The target is a bacterial EfeO-type cupredoxin-like domain-containing protein: MRRIVVALLSTCSLMASADDLLTFRVELNDGKVTPTRIEAPAKTKFKLILVNKGKSPAEFESLPLRKEKVLAPGVESFVVIQGVSAGEYIFFDDFHPQARGVIVVK

The starting binder is a 118-residue nanobody: EVQLVESGGGLVQPGGSLTLSCAASGFTFSKYIMAWYRQAPGKKRELVAGVTVAGFTTYMDSVKGRFTISRDNAKNSVYLQMNSLRAEDTAVYYCAAKRPGGFSEWYWGQGTLVTVSS

Co-folded model of the target and the binder:
């Protein structure tokens, strides 16, 4: 029983992640954004993991998605995007004007 | 015309405290992100602390726990409380203001000198 439950949890974690755990990672590093482009499916909930790898304050902000998260150096956080229609959703870091990217939803 | 006027800089002993102030005019203060930058001789200007329109604050790692940024929208002012000052905090400190948005640029004050002498 315990070995079967562990195997099921491991299997469920891998297989169940596809829909509800669709996850992208955005790294902010003192004005550098990686990646600058994310492709996501329309009308699908997804998570963005946000990491500030820099030594200075950073921000993830997207006006069209109505999301803002301020990140101290070294902090990992996240935002969840509810299903949105197809479009291009610009995001940026107001503390580093050249730091921006786009989430392309299709 | 946008104006940002810093005050409160000076000479202080290591371990001491200072409060910097920045009086703003020429824009709708409550709609701007406010920040403090500093520049030591021979170094690049670096972001020390920021406060968003919504009031979220953030700090560079080396000042976290020692410095506190705050804003007072009624007085069109932003402050930097600096505690436990160290020699490496010696710099000209600049008040900065920016509208939210990836294409906006910072406006800058003239700076106020902070010297931490051992």
């Amino acid at each position: 029983m315990r070995r079967i439950v562990v195997a099921l949890l491991s299997t469920c974690s891998l297989m169940a992640s596809a829909d509800d755990l669709l996850t992208f990672r955005v790294e902010l590093n003192d004005g550098k954004v990686t990646p600058t482009r994310i492709e996501a499916p329309a009308k699908t909930k997804f998570k963005l993991i946000l990491v500030n790898k820099g030594k200075s304050p950073a921000e993830f902000e997207s006006l069209p998605l109505r999301k803002e998260k301020v990140l101290a150096p070294g902090v990992e956080s996240f935002v969840v995007i509810q299903g949105v229609s197809a479009g291009e959703y610009i995001f940026f870091d107001d503390f580093h004007p050249q730091a921006r990217g786009v989430i392309v939803v299709k | 015309e946008v104006q940002l006027v810093e005050s409160g800089g000076g000479l202080v002993q290591p371990g001491g405290s200072l409060t910097l102030s920045c009086a703003a005019s020429g824009f709708t203060f409550s709609k701007y992100i406010m920040a403090w930058y500093r520049q030591a001789p021979g170094k690049k200007r670096e972001l020390v602390a920021g406060v968003t329109v919504a009031g979220f604050t953030t700090y560079m790692d080396s000042v976290k726990g020692r410095f506190t940024i705050s804003r007072d929208n009624a007085k069109n002012s932003v402050y930097l409380q600096m505690n436990s000052l160290r020699a490496e905090d010696t710099a000209v400190y600049y008040c900065a203001a920016k509208r939210p948005g990836g294409f906006s640029e910072w406006y800058w004050g003239q700076g106020t000198l902070v010297t931490v002498s051992s």

The target site mixes nonpolar residues (Pro57, Val70, Phe95, Pro97) with charged ones (Glu61, Glu68, Asp94, Arg100). Initially, binder Ile33, Leu47, Thr58 and Trp106 surround target Phe95, while binder Lys98 forms a salt bridge with target Asp94. All structures and binding effects here are computed, not measured. Each mutant is built from, and compared with, the best design so far, called the reference.

Does G50W+F56H+E105Y at least match the reference? No, its predicted binding falls short. Binder Gly50, Phe56 and Glu105 only graze target Phe95, Val70 and Pro97, respectively. Tryptophan may crowd the space that glycine leaves, but the mutant has no reliable pose to confirm this.

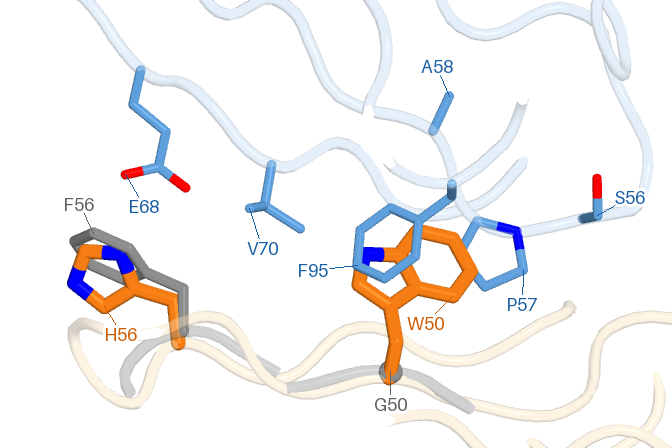
G50W and F56H are overlaid on the reference pose near target Val70 and Phe95, with old side chains gray, new ones orange and target residues blue. The close-ups each come from a single predicted structure, whose polar contacts are dashed; the discussion ignores those that don't recur across predictions.

Does F56E+T57I help or hurt? Neither: predicted binding is similar, and the reference stays. In CDR2, Glu56 rests against target Val70, which phenylalanine only skims, while Ile57 loses threonine's faint contact with it. These small shifts may offset each other.

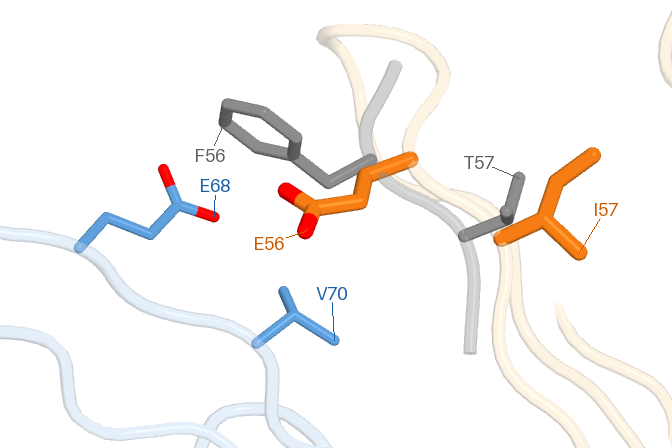
F56E and T57I appear beside target Glu68 and Val70.

What would you anticipate from I33Y+F56Y? A decline in predicted binding. Ile33 in CDR1 nestles against target Asp94 and Phe95, where tyrosine may be too bulky. The mutant cannot be placed confidently, so the added hydroxyl at binder position 56 could also be responsible.

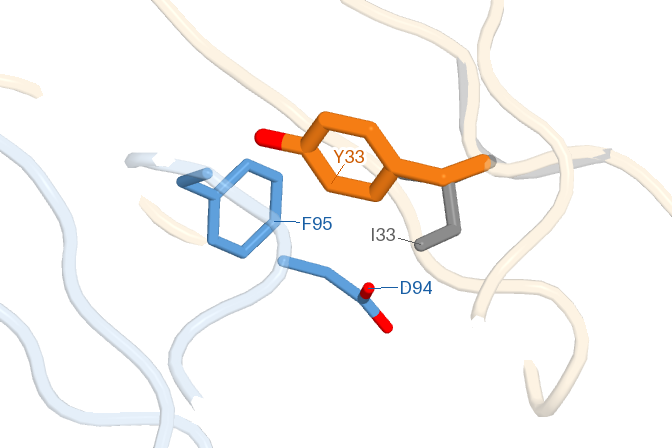
I33Y is overlaid on the reference pose beside target Asp94 and Phe95.

Is G50F+P100K+G102M worth keeping? No, modelled binding declines, and the pose is uncertain. Two binder glycines acquire large side chains: Gly50 beside target Phe95, and Gly102, whose backbone hydrogen-bonds to target Arg100. Crowding or lost backbone freedom is a plausible cause.

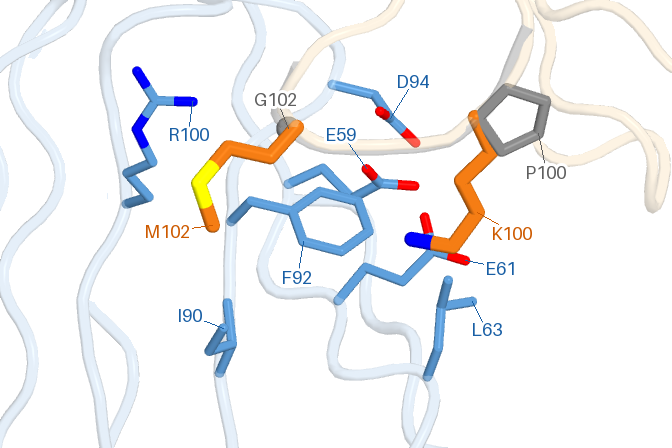
P100K and G102M are overlaid on the reference pose near target Glu61, Asp94 and Arg100.

How does K98F+P100N+G101V alter recognition of the target? Predicted recognition worsens, with no dependable pose. Phenylalanine cannot reproduce the salt bridge from binder Lys98 to target Asp94, and valine may disturb the backbone hydrogen bond from binder Gly101 to the same residue.

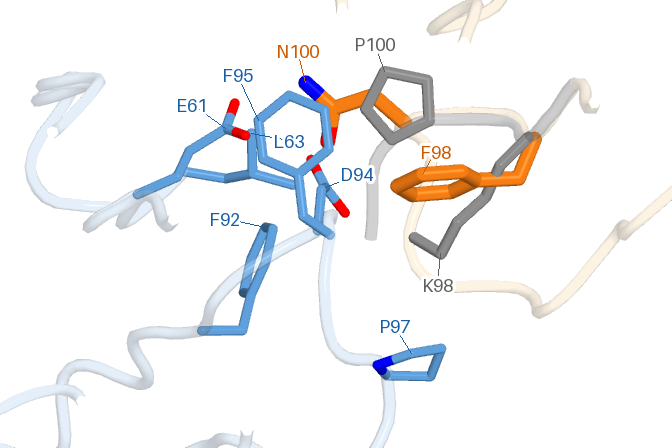
K98F and P100N are overlaid on the reference pose near target Asp94 and Pro97.

Might P100R+G102R bind more poorly? Yes, poorer binding is expected. In CDR3, Pro100 brushes target Asp94 and Gly102 bonds to target Arg100. Replacing both could reshape the loop, but the pose is unreliable and neither arginine can be blamed individually.

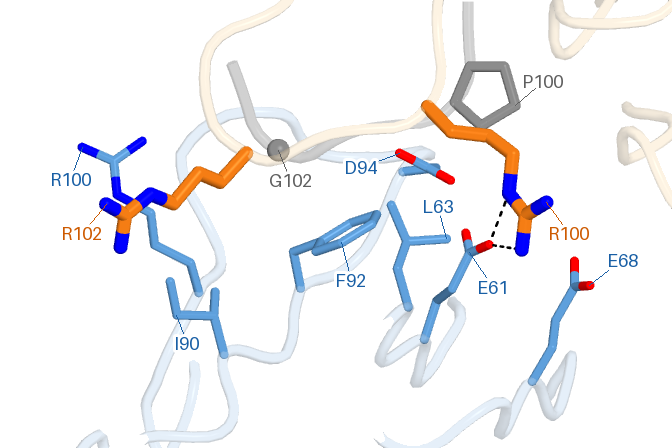
P100R and G102R appear with target Glu61, Glu68, Asp94 and Arg100.

Does I33L+F103R clear the bar set by the reference? No, it is predicted to fall short. Leucine branches differently from isoleucine and may fit less well against target Asp94 and Phe95, while binder position 103 gains a charge near target Arg100. Without a trustworthy pose, the cause stays open.

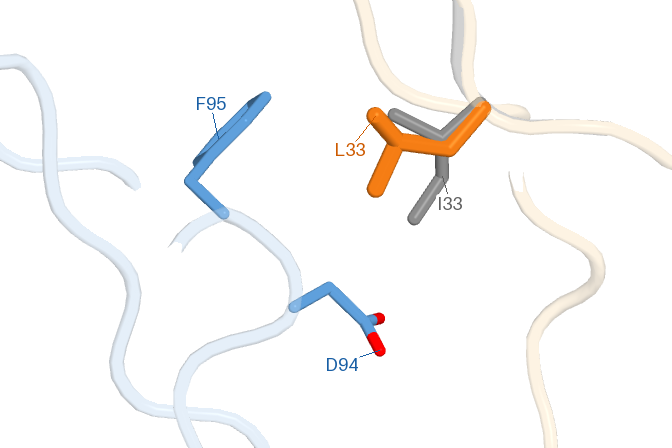
I33L is overlaid on the reference pose beside target Asp94 and Phe95.

Does T58I+G101Y help or hurt? Neither in the prediction, though an uncertain pose makes the tie doubtful, and the reference stays. Binder Thr58 lies against target Pro57, Val70 and Phe95, and binder Gly101 bonds to target Asp94. These contacts do not explain why larger residues seem tolerated.

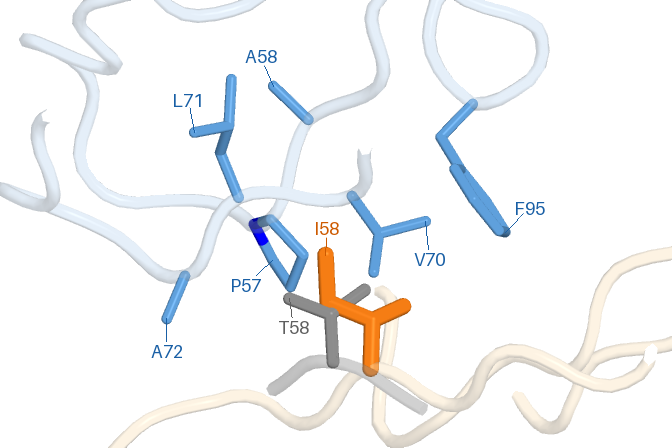
T58I appears with target Pro57, Val70 and Phe95.

What should you expect from I33R+V51K? A decline in computed binding, with no clear pose. Arginine replaces compact nonpolar packing against target Asp94 and Phe95 with a long, charged chain. Binder Val51 has no steady target contact, so any harm from lysine may be indirect.

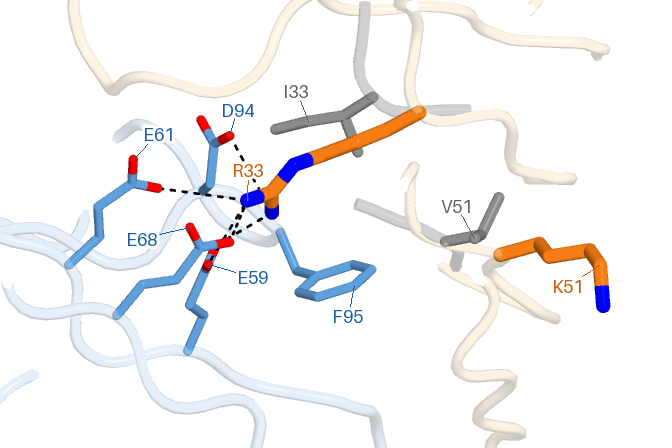
I33R and V51K appear with target Glu59, Asp94 and Phe95.

Would P100A+G101Y be worth adopting? No, predicted binding declines. Losing a rigid proline and a flexible glycine together may shift the CDR3 backbone that bonds to target Asp94, although the mutant's placement is too uncertain to tell.

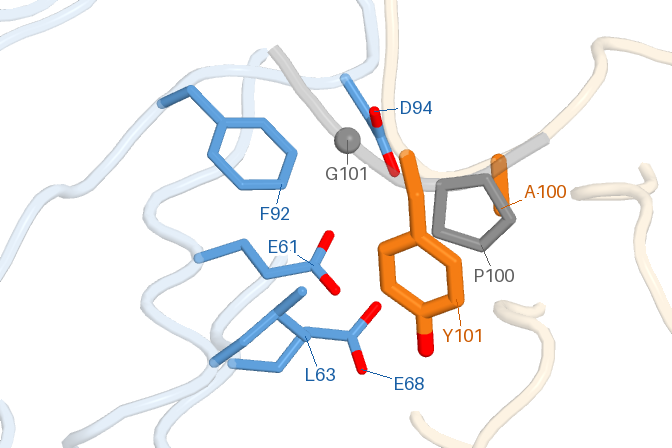
P100A and G101Y appear near target Leu63, Phe92 and Asp94.

How does T58G+F103R alter recognition? Predicted recognition improves greatly, and this mutant becomes the reference. Gly58 only skims target Pro57, Val70 and Phe95, where threonine packs. Arg103 lies against target Arg100 as phenylalanine does, despite the like charges. Binder Leu47, Thr52 and Phe56 gain packing on target Ser56, Phe95 and Glu68, respectively, while binder Tyr37 loses its hydrogen bond to the target Phe95 backbone. Removing threonine's side chain may let CDR2 settle differently, but neither mutation is tested alone.

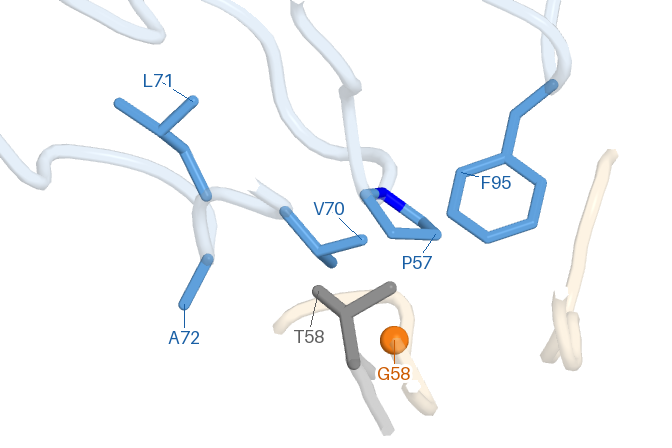
T58G appears beside target Pro57, Val70 and Phe95.

Might Y59M+R103Q+W106I bind more poorly? Yes, weaker binding is expected. Gln103 gives up the packing on target Arg100, and Ile106 keeps target Pro97 but loses Phe95, probably because it lacks tryptophan's broad ring. Binder position 59 makes only light contacts either way.

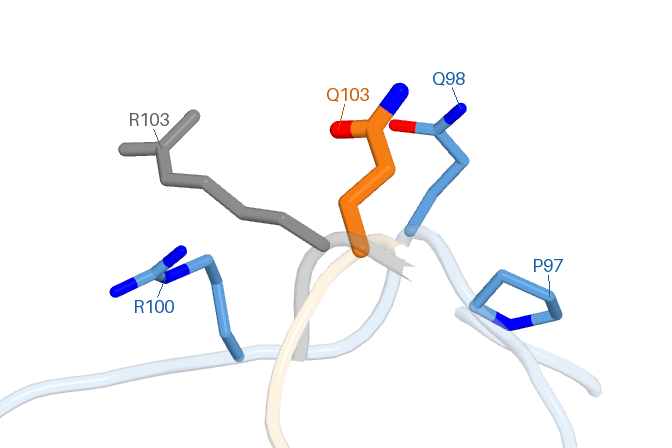
R103Q appears with target Pro97, Gln98 and Arg100.

Is T57P+R103Y at least as good as the reference? No, modelled binding falls short. Pro57 still grazes target Val70, and Tyr103 still meets target Arg100. However, binder Phe56 loses its packing on target Glu68 as binder Thr52 gains target Glu59, suggesting that proline may rearrange CDR2.

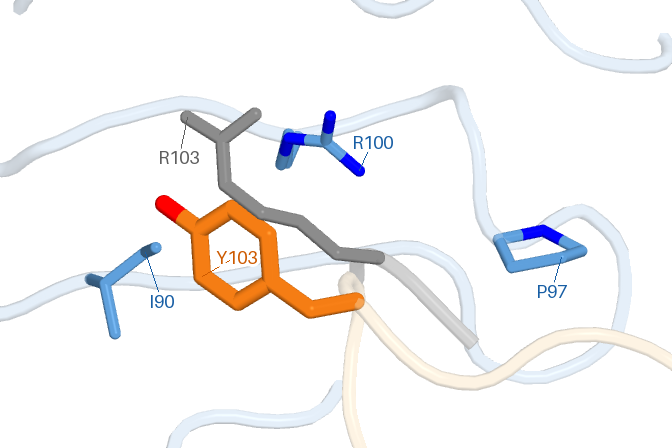
R103Y appears with target Ile90, Pro97 and Arg100.

Does Y59F+G102I help or hurt? It hurts predicted binding badly. Unlike glycine, Ile102 presses against target Arg100, and binder Arg103 loses that contact, as though displaced. Phe59 keeps tyrosine's light contacts, but binder Leu47 no longer packs against target Ser56.

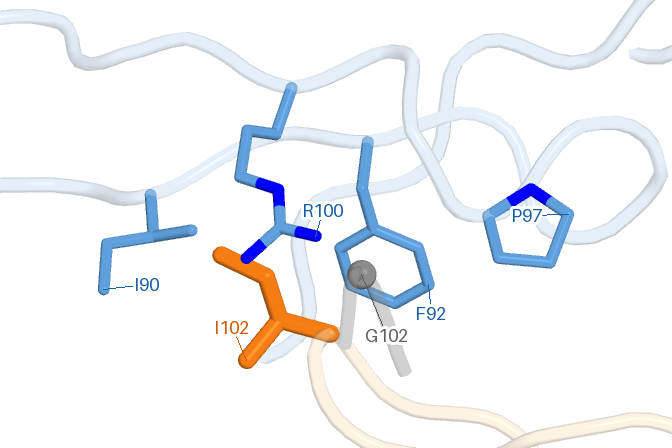
G102I appears with target Phe92, Pro97 and Arg100.

What would you anticipate from A54V+G101S? A steep decline in predicted binding, with no reliable pose. Valine adds nonpolar bulk beside the charged target Glu68, and serine may alter the binder backbone that bonds to target Asp94. Either could contribute.

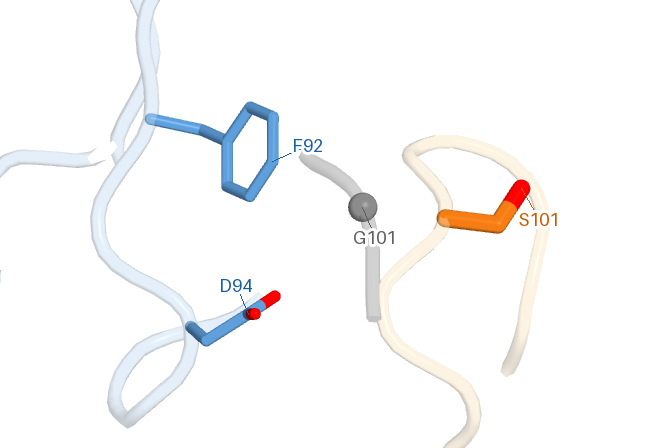
G101S is overlaid on the reference pose beside target Phe92 and Asp94.

Is S104I+W106M worth keeping? No, computed binding drops sharply. Ile104, like serine, only brushes target Pro97, while Met106 keeps that proline but loses target Phe95. Both replacements of binder Trp106 lose this contact, suggesting that its aromatic ring matters.

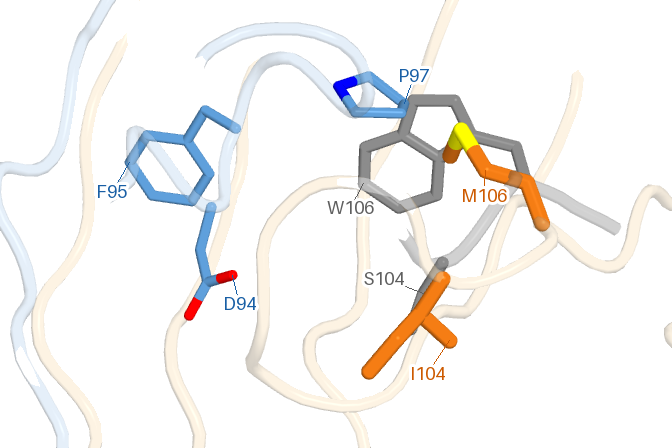
S104I and W106M appear with target Phe95 and Pro97.

How does S30K+A54S change recognition? Predicted recognition improves, and both mutations enter the reference. Ser54 hydrogen-bonds to target Glu68, which alanine hardly reaches, although binder Asp61 loses its backbone bond to target Lys55. A small hydroxyl suits a carboxylate and is the likelier cause, since binder position 30 has no steady target contact before or after.

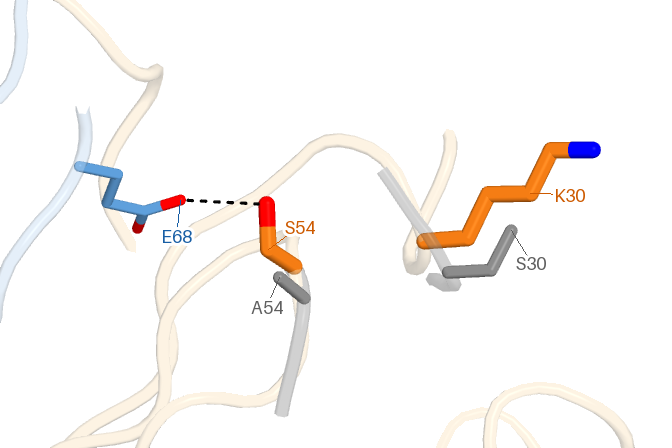
S30K and A54S are shown with target Glu68.

Might I33T+R99P+P100R bind more poorly? No, it is expected to bind better, and it becomes the reference. Where proline only grazes target Asp94, binder Arg100 forms salt bridges with target Glu61 and Glu68 and lies along Leu63 and Phe92, using both its charged tip and its long stem. Thr33 preserves the packing on target Asp94 and Phe95 and adds a hydrogen bond to Asp94. Pro99 remains peripheral but may stiffen CDR3, and binder Lys98 loses its packing on target Asp94 while keeping the salt bridge. P100R also occurs in a poorer mutant, with G102R, so its value may depend on its neighbours.

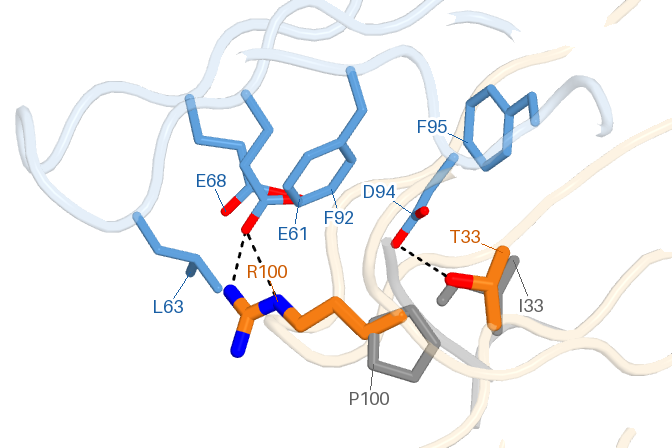
I33T and P100R appear with target Glu61, Glu68, Asp94 and Phe95.

Does G101W+R103Y measure up to the reference? No, predicted binding falls short. Trp101 spreads over target Glu61, Ser62, Leu63, Ile90 and Phe92 but loses glycine's backbone bond to Asp94. Tyr103 loses arginine's contacts with target Gln98 and Arg100, and the binder's own Arg100 leaves target Phe92. The added packing apparently cannot repay these losses.

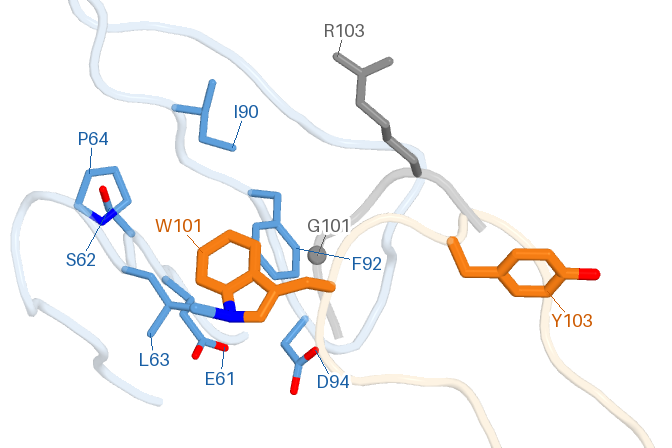
G101W and R103Y appear with target Glu61, Leu63, Phe92 and Asp94.

The best design carries S30K+I33T+A54S+T58G+R99P+P100R+F103R, has a confidently modelled interface and is predicted to bind far better than the start: EVQLVESGGGLVQPGGSLTLSCAASGFTFKKYTMAWYRQAPGKKRELVAGVTVSGFTGYMDSVKGRFTISRDNAKNSVYLQMNSLRAEDTAVYYCAAKPRGGRSEWYWGQGTLVTVSS

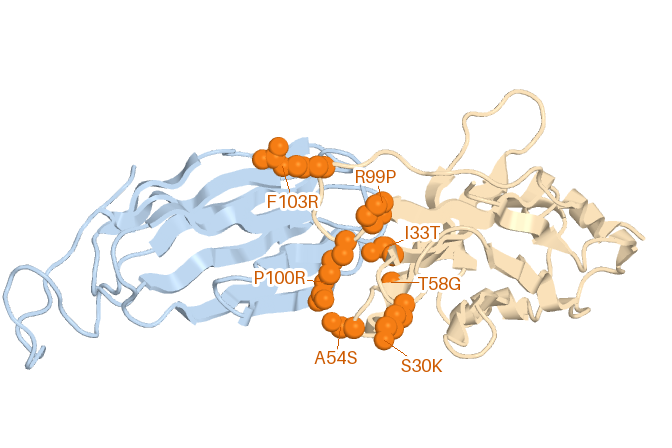
The final complex shows the target in pale blue and the binder in pale orange, with side chains that differ from the start as orange spheres.

Against this target, the predictions favor nonpolar cover for Phe95 and Pro97, together with polar partners for the nearby acids. Binder Trp106 spans both nonpolar residues, and binder Leu47 adds packing on target Phe95. Target Asp94 takes a positive charge from binder Lys98 and hydrogen bonds from Thr33 and the Gly101 backbone. Binder Arg100 bridges target Glu61 and Glu68, and the latter also accepts hydrogen bonds from the small polar binder residues Thr52 and Ser54. Glycine at binder position 58 and arginine at 103 are favored as a pair.

The predictions generally disfavor bulk at binder positions 50 and 102, large residues at 33, and replacing Lys98, Gly101, Arg103 or Trp106. Because every mutant combines mutations, these preferences remain inferences about individual positions.